A helical minibinder against a Chryseobacterium lumazine-binding protein

The target is a protein annotated as lumazine-binding, from the Chryseobacterium group; the chain shown may be one domain of it.

Target sequence: MKIVFFLIMVLLTSNSCSAQNNIDFYYQDRTKATAIDSAAYKSYLENIPKEFLKKDDEVLLFFNNAAFIDDIITINGKSYNFENYTCGYRQIRIAKSEEKIKITSKKKESMEFNLKKGIDYIIINGGFDNKWSVTFSEYFPTMECL

Its binding site spans several strands, their neighbouring loops and the C-terminal tail. The starting design is a 74-residue helical minibinder.

Starting sequence: METVEEALEKLEKGVKKYKKGEDISKEEVIELARKVKKLKKEQGFSKKSKKILKRIFKIAKGSSVESSLYQYAQ

Co-folded model of the target and the binder:
């Protein structure tokens, strides 16, 4: 009885979440990491106060500043302002217990996606064509400034 | 004298190779992107340049070089 009810609830939840045509999903496996990525991770560990480091029960979102210039983003109800930004990622910790990332934008259609078990790093790009680009990464990602 | 369109075509080829895992490094792709940025400053982007850039973004999506490319797409 409980198993059947649980399966029905899962199916109803899946059916109420329509396919997101405004998101492209990508994946970066560990073999694509470079020495620059490793050095950036070491710098993060050394320079971020311990209380603000990503914990094992968290994921780290990497918002590309250049993709969201002059936008106001909410993530699971909390607002972030991207005014006056330059190169780099804005890094935002989200508890894995939230299970889902819901993002609104002043400029783009809202989107949401589920966290992936075992994947702690997620890159968010706005896309050139008004679509979100979401990359799940097995390693701490970097960006080269031009 | 190299045009910004020629530099964009070289960048397009570099991103394709990088995505395929061919013999090109991330650093080499970034250097091609820096060349495009420099020539954009000098020559601007034409309609042709913007069309090539759009193709480059489509190819680069999900790669480790994608994020850097936004720095001249504004």
């Amino acid at each position: 009885m409980k198993i059947v009810f649980f399966l029905i609830m899962v199916l109803l939840t899946s059916n109420s979440c329509s396919a997101q045509n405004n998101i492209d999903f990508y994946y970066q496996d560990r073999t694509k990491a470079t020495a620059i990525d490793s050095a950036a991770y070491k710098s993060y560990l050394e320079n971020i106060p311990k209380e603000f480091l990503k914990k094992d029960d968290e994921v780290l979102l990497f918002f590309n500043n250049a993709a969201f210039i002059d936008d106001i983003i909410t993530i699971n109800g909390k607002s972030y302002n991207f005014e006056n930004y330059t190169c780099g990622y804005r890094q935002i910790r989200i508890a894995k217990s939230e299970e889902k990332i819901k993002i609104t934008s002043k400029k783009k259609e809202s989107m949401e996606f589920n966290l992936k078990k075992g994947i702690d790093y997620i890159i968010i790009n706005g896309g050139f064509d008004n679509k979100w680009s979401v990359t799940f990464s097995e390693y701490f990602p970097t960006m080269e400034c031009l | 004298m190299e045009t910004v369109e020629e530099a964009l075509e070289k960048l397009e080829k570099g991103v394709k190779k990088y995505k395929k895992g061919e013999d090109i490094s991330k650093e080499e792709v970034i250097e091609l992107a820096r060349k495009v940025k420099k020539l954009k400053k000098e020559q601007g982007f034409s309609k042709k340049s913007k069309k090539i850039l759009k193709r480059i973004f489509k190819i680069a999506k999900g790669s480790s070089v994608e994020s850097s490319l936004y720095q001249y797409a504004q």

Binder helix 2 lies along the target's tail, E144 to L146, and helix 3 meets target F128. The following loop reaches the target's acidic D24 and D129, while helix 4 runs past target Y89 and N125. All structures and binding effects here come from computation, and none is an experimental observation.

Each trial is compared with the working design, the best variant up to that point. Mutations are always in the binder.

1. E27K leaves the modelled likelihood of binding about the same and is not kept. The glutamate, on helix 2, only grazes target I36, and the lysine finds no lasting partner. The position seems too peripheral for its charge to matter.

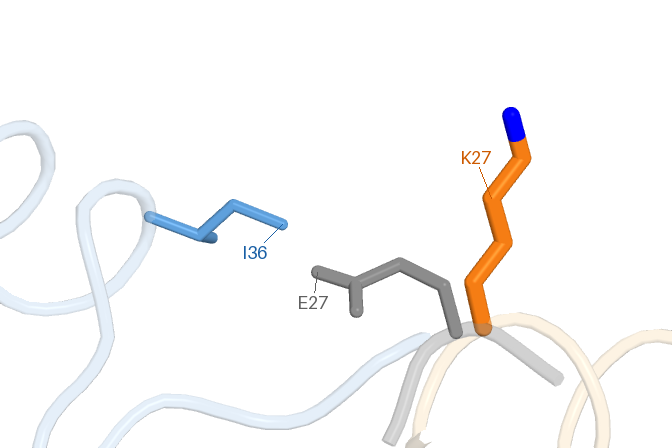
E27K beside target I36, with the old side chain in gray, the new one in orange and target residues in blue. Only one of the repeated predictions is pictured each time, with dashes for its possible hydrogen bonds; the text counts only contacts that most of the models share.

2. R34K+Q71D is less likely to bind, by the model, and is dropped. Both original residues hold the target's tail: binder R34 forms a salt bridge with target E144, and binder Q71 hydrogen-bonds to the backbone of target E144 and L146. Shorter side chains may not reach these partners, but the variant cannot be placed reliably, and neither mutation can be blamed alone.

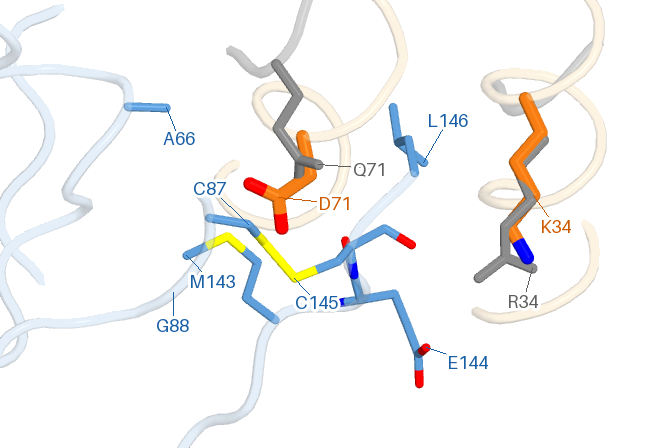
R34K+Q71D laid onto the earlier pose, near target C87 and M143 to L146.

3. K61F makes binding far less likely in the model, so the lysine stays. From its loop, binder K61 forms salt bridges with target D24 and D129 and rests against target Y26. Phenylalanine cannot pair with either carboxylate, which may be why no dependable binding mode emerges.

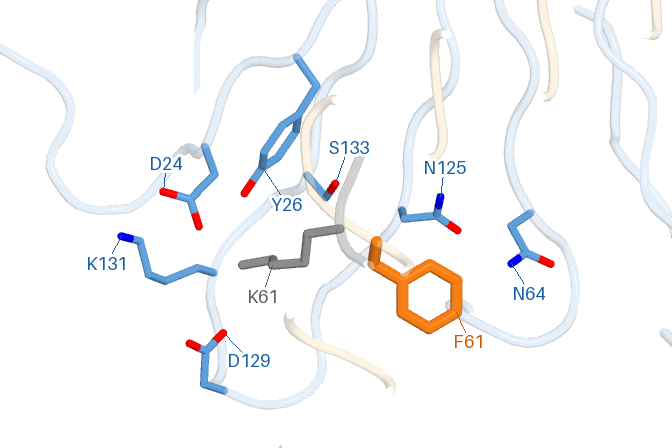
K61F superimposed on the earlier pose, with target D24, Y26 and D129.

4. With A73I, the model finds binding about as likely as before, and the working design is unchanged. The alanine on helix 4 sits against target F128, whereas isoleucine only brushes that residue. The added hydrophobic bulk brings no new contact.

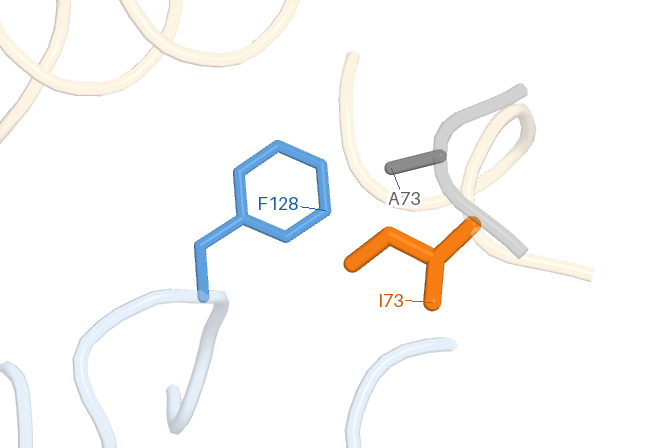
A73I next to target F128.

5. S64N+Y70R is far less likely to bind, according to the model, and is set aside. Binder S64 lies in a loop at the edge of the interface. Binder Y70 lies against target A66, A67 and N125 and hydrogen-bonds to the backbone of target G127. Arginine at this more engaged position is the likelier cause, but the variant's placement is uncertain and the two effects are not separated.

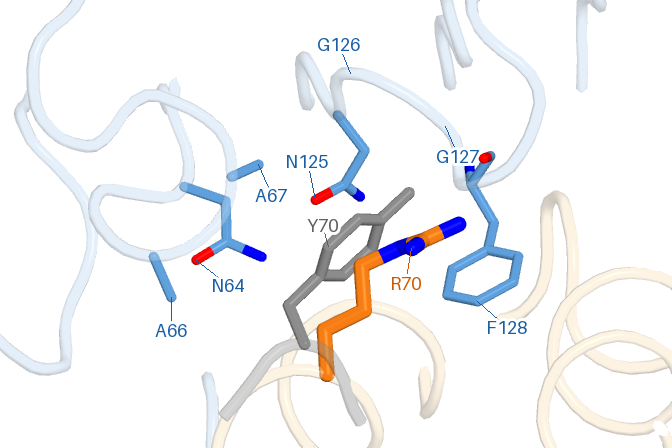
Y70R laid onto the earlier pose, among target A66, A67 and N125 to F128.

6. Y70E makes the design far more likely to bind, by the model, and enters the working design. Glutamate gives up the ring's contacts with target A66 and A67, but hydrogen-bonds to the backbone of target G126 as well as G127 and lies against target N125 and F128. Binder A73 also gains contact with target G127. Glycine-containing loops often expose backbone NH groups, and a carboxylate probably satisfies these better than a tyrosine hydroxyl does.

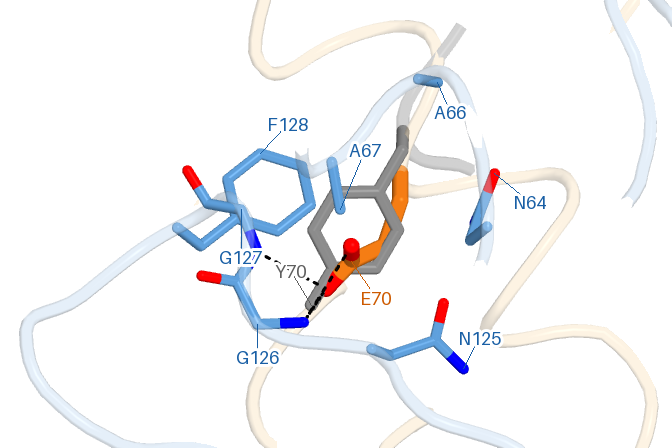
Y70E with target A66, A67 and N125 to F128.

7. K26Y has no appreciable effect on the predicted chance of binding and is not retained. The lysine on helix 2 hardly reaches target D37 and T142. Tyrosine settles against target I36 and E144 and hydrogen-bonds to the latter's backbone, yet these added contacts bring no evident benefit.

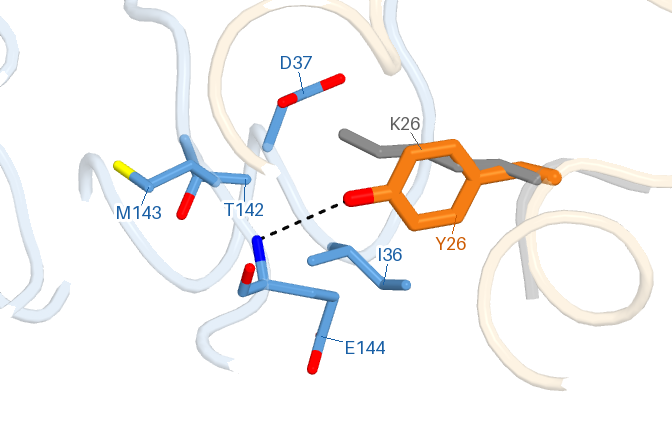
K26Y near target I36, D37, T142 and E144.

8. The model rates A33L+S67R far less likely to bind, and the pair is discarded. Binder A33 touches target L146. Binder S67 is closely surrounded, hydrogen-bonding to target Y89 and N125, touching target M143 and bonding through its own backbone to target N64. Either enlargement could crowd the interface, though there is no trustworthy structure to show it.

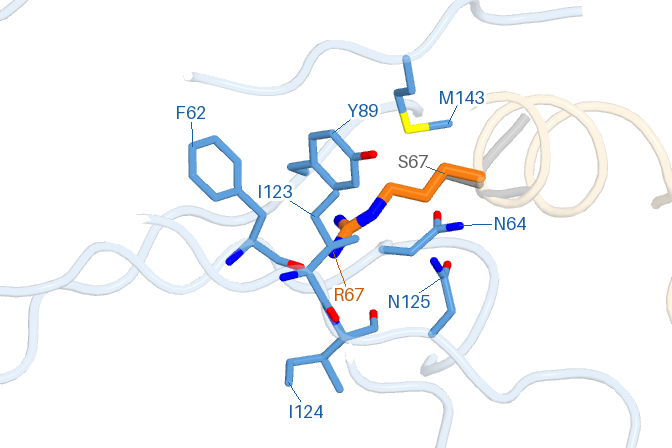
S67R superimposed on the earlier pose, among target N64, Y89, N125 and M143.

9. S67Q leaves the design far less likely to bind in the model, so serine remains. The variant has no well-defined position on the target. Glutamine can form hydrogen bonds, but it is probably too long to make them where the serine hydroxyl meets target Y89 and N125.

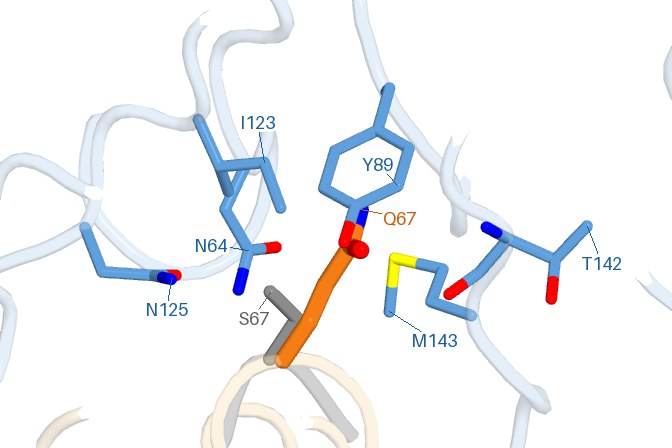
S67Q laid onto the earlier pose, with target N64, Y89, N125 and M143.

10. After E66S, binding is predicted to be far less likely, and the mutation is dropped. The glutamate on helix 4 extends across target N125 to hydrogen-bond with target S133. Serine presumably cannot span that distance, although the variant's complex is too uncertain to confirm this.

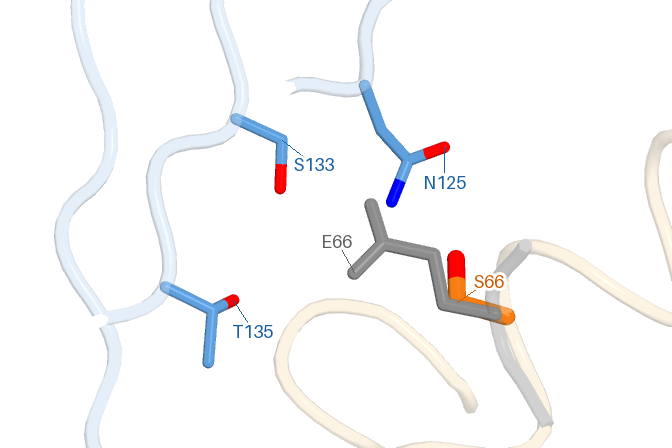
E66S superimposed on the earlier pose, beside target N125, S133 and T135.

11. K61G+E70S is far less likely to bind, by the model, and is not kept. It removes the lysine that pairs with target D24 and D129, along with the carboxylate that engages target G126 and G127. No reliable arrangement results. Both losses plausibly matter, given trials 3 and 6, but their shares are unknown.

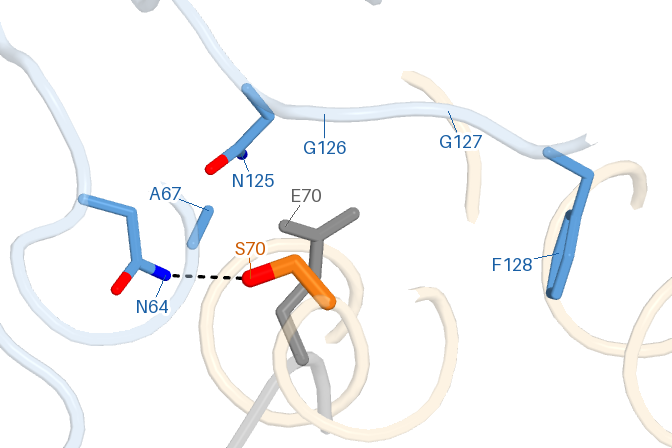
E70S beside target N125 to F128.

12. S64R is about as likely to bind as the working design, by the model, and is not adopted. Where serine made only glancing contact, arginine forms a salt bridge with target D37 and hydrogen bonds to target Y139 and the backbone of target K32. Meanwhile target E144 exchanges binder R34 for K26 as its salt-bridge partner and ends up near the like charge of binder E27. Gains and losses may cancel.

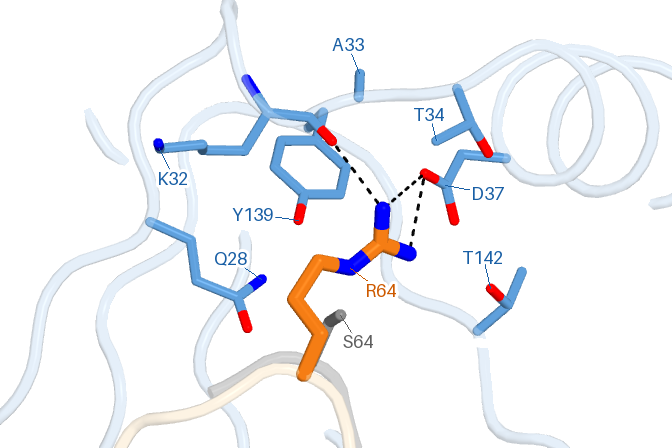
S64R with target Q28, K32, D37 and Y139.

13. S67N makes binding far less likely in the model and is set aside. Asparagine keeps the serine's hydrogen bonds to target N64, Y89 and N125, as well as its contact with target M143, so the contacts do not explain the result. The larger amide may simply fit with more strain.

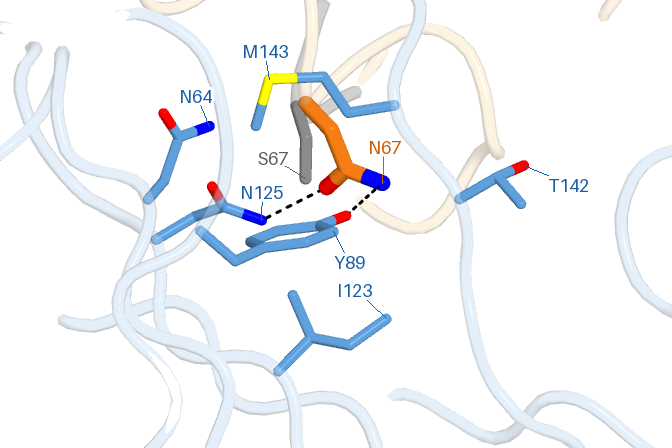
S67N among target N64, Y89, N125 and M143.

14. With A73F, the design is less likely to bind, by the model, and alanine stays. Alanine touches both target G127 and F128; phenylalanine keeps only the latter, and binder Q71 loses contact with target C145. Since isoleucine is tolerated in the starting design, the cost may reflect the ring's greater size or a closer fit after Y70E.

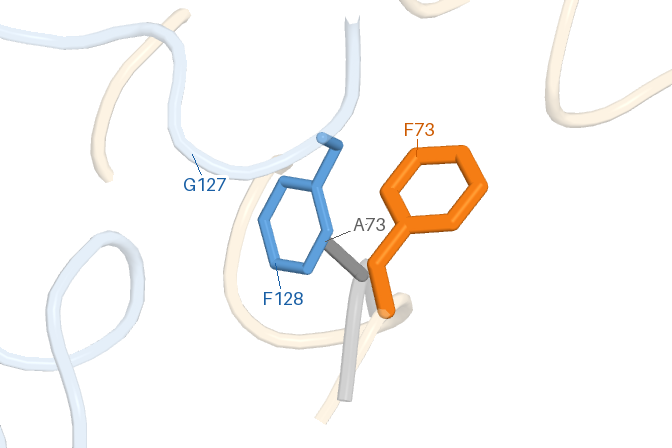
A73F beside target G127 and F128.

15. E27M makes no clear difference to the modelled likelihood of binding and is not carried forward. In the working design the glutamate rests on target I36. Methionine does the same and also touches target E144, while binder Q74 loses contact with target I69. As in trial 1, the position appears permissive.

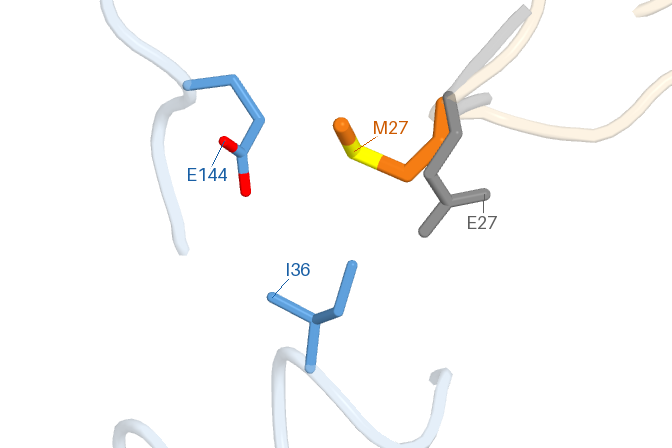
E27M near target I36 and E144.

16. K26R is more likely to bind, by the model, and becomes the working design. Where lysine was scarcely engaged, arginine forms salt bridges with target D37 and E144 and hydrogen-bonds to the backbone of target T142. Its broad guanidinium group probably serves both acids in a way that neither lysine nor tyrosine does. Binder G62 and S68 gain hydrogen bonds to target Q28 and E144, respectively, although binder R34 loses its salt bridge.

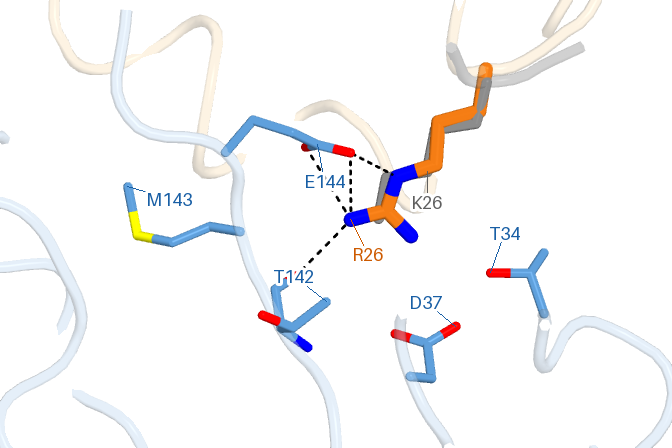
K26R with target D37, T142 and E144.

17. The model finds F57L+Y72L more likely to bind, and both mutations join the working design. Each leucine keeps its aromatic predecessor's partner: target F128 for binder position 57, and target L146 for position 72. Smaller aliphatic groups may fit more easily, but the contacts offer no clear explanation, and neither mutation can be credited alone.

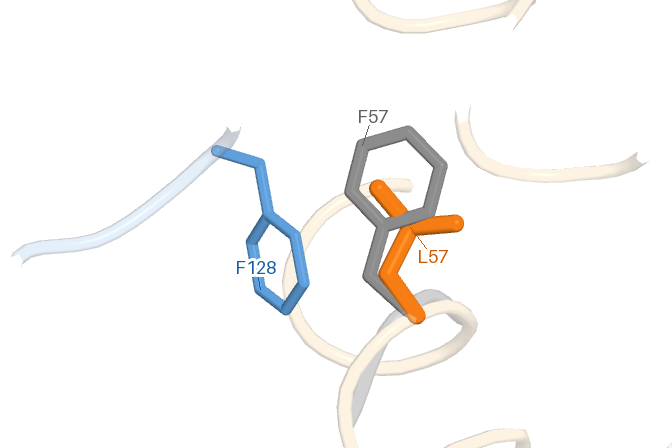
F57L next to target F128.

18. S67N, now on the updated working design, makes binding less likely in the model and is not kept. Asparagine retains the hydrogen bonds to target N64 and Y89 but trades the one to target N125 for one to the backbone of target T142. Target E144 also loses its salt bridge with binder R26 and a hydrogen bond with binder S68. The larger residue may disturb the fit against the tail.

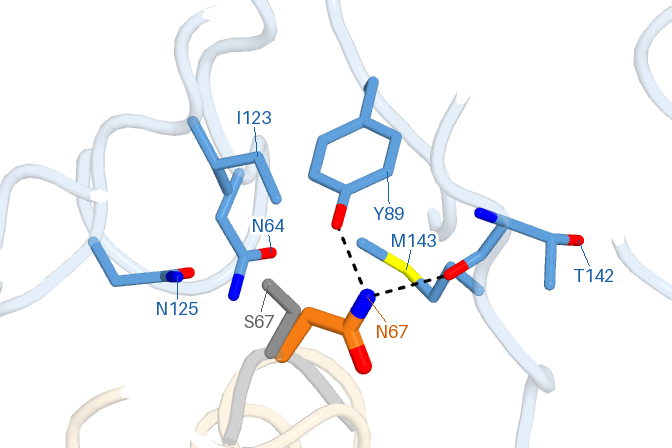
S67N with target N64, Y89, N125 and T142.

The best design of the series carries K26R+F57L+Y70E+Y72L. By the model, it is far more likely to bind than the starting design, and its interface is predicted with confidence.

Final sequence: METVEEALEKLEKGVKKYKKGEDISREEVIELARKVKKLKKEQGFSKKSKKILKRILKIAKGSSVESSLEQLAQ

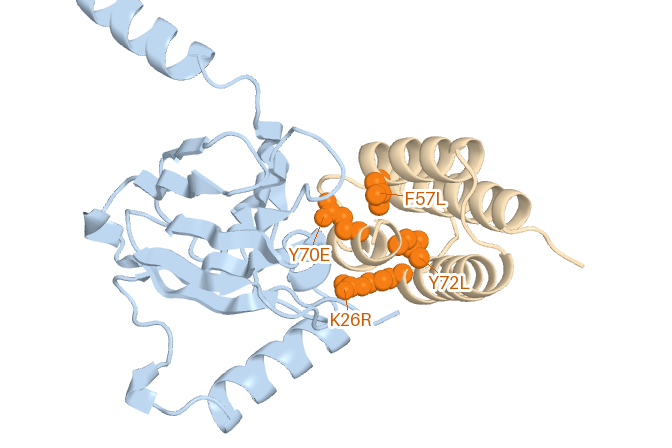
The whole final complex, with the target in pale blue, the binder in pale orange and side chains that differ from the start as orange spheres.

Against this target, the predictions favor a polar centre with closely matched side-chain lengths. On binder helix 4, this means glutamate at 70 for the backbone of target G126 and G127, glutamate at 66 to reach target S133, and a small serine at 67 beside target Y89 and N125. They also favor positive groups that each bridge two acids: binder K61 between target D24 and D129, and binder R26 between target D37 and E144.

Around this centre, leucines at binder positions 57 and 72, tested only together, suit target F128 and L146. Binder R34 and Q71, likewise tested as a pair, hold the backbone of the target's tail. Binder positions 27 and 64 accept the single substitutions tried without predicted gain. The changes to avoid, by the model, are enlarging binder S67, shortening E66, replacing the charge of K61 with a hydrophobic ring and placing phenylalanine at 73.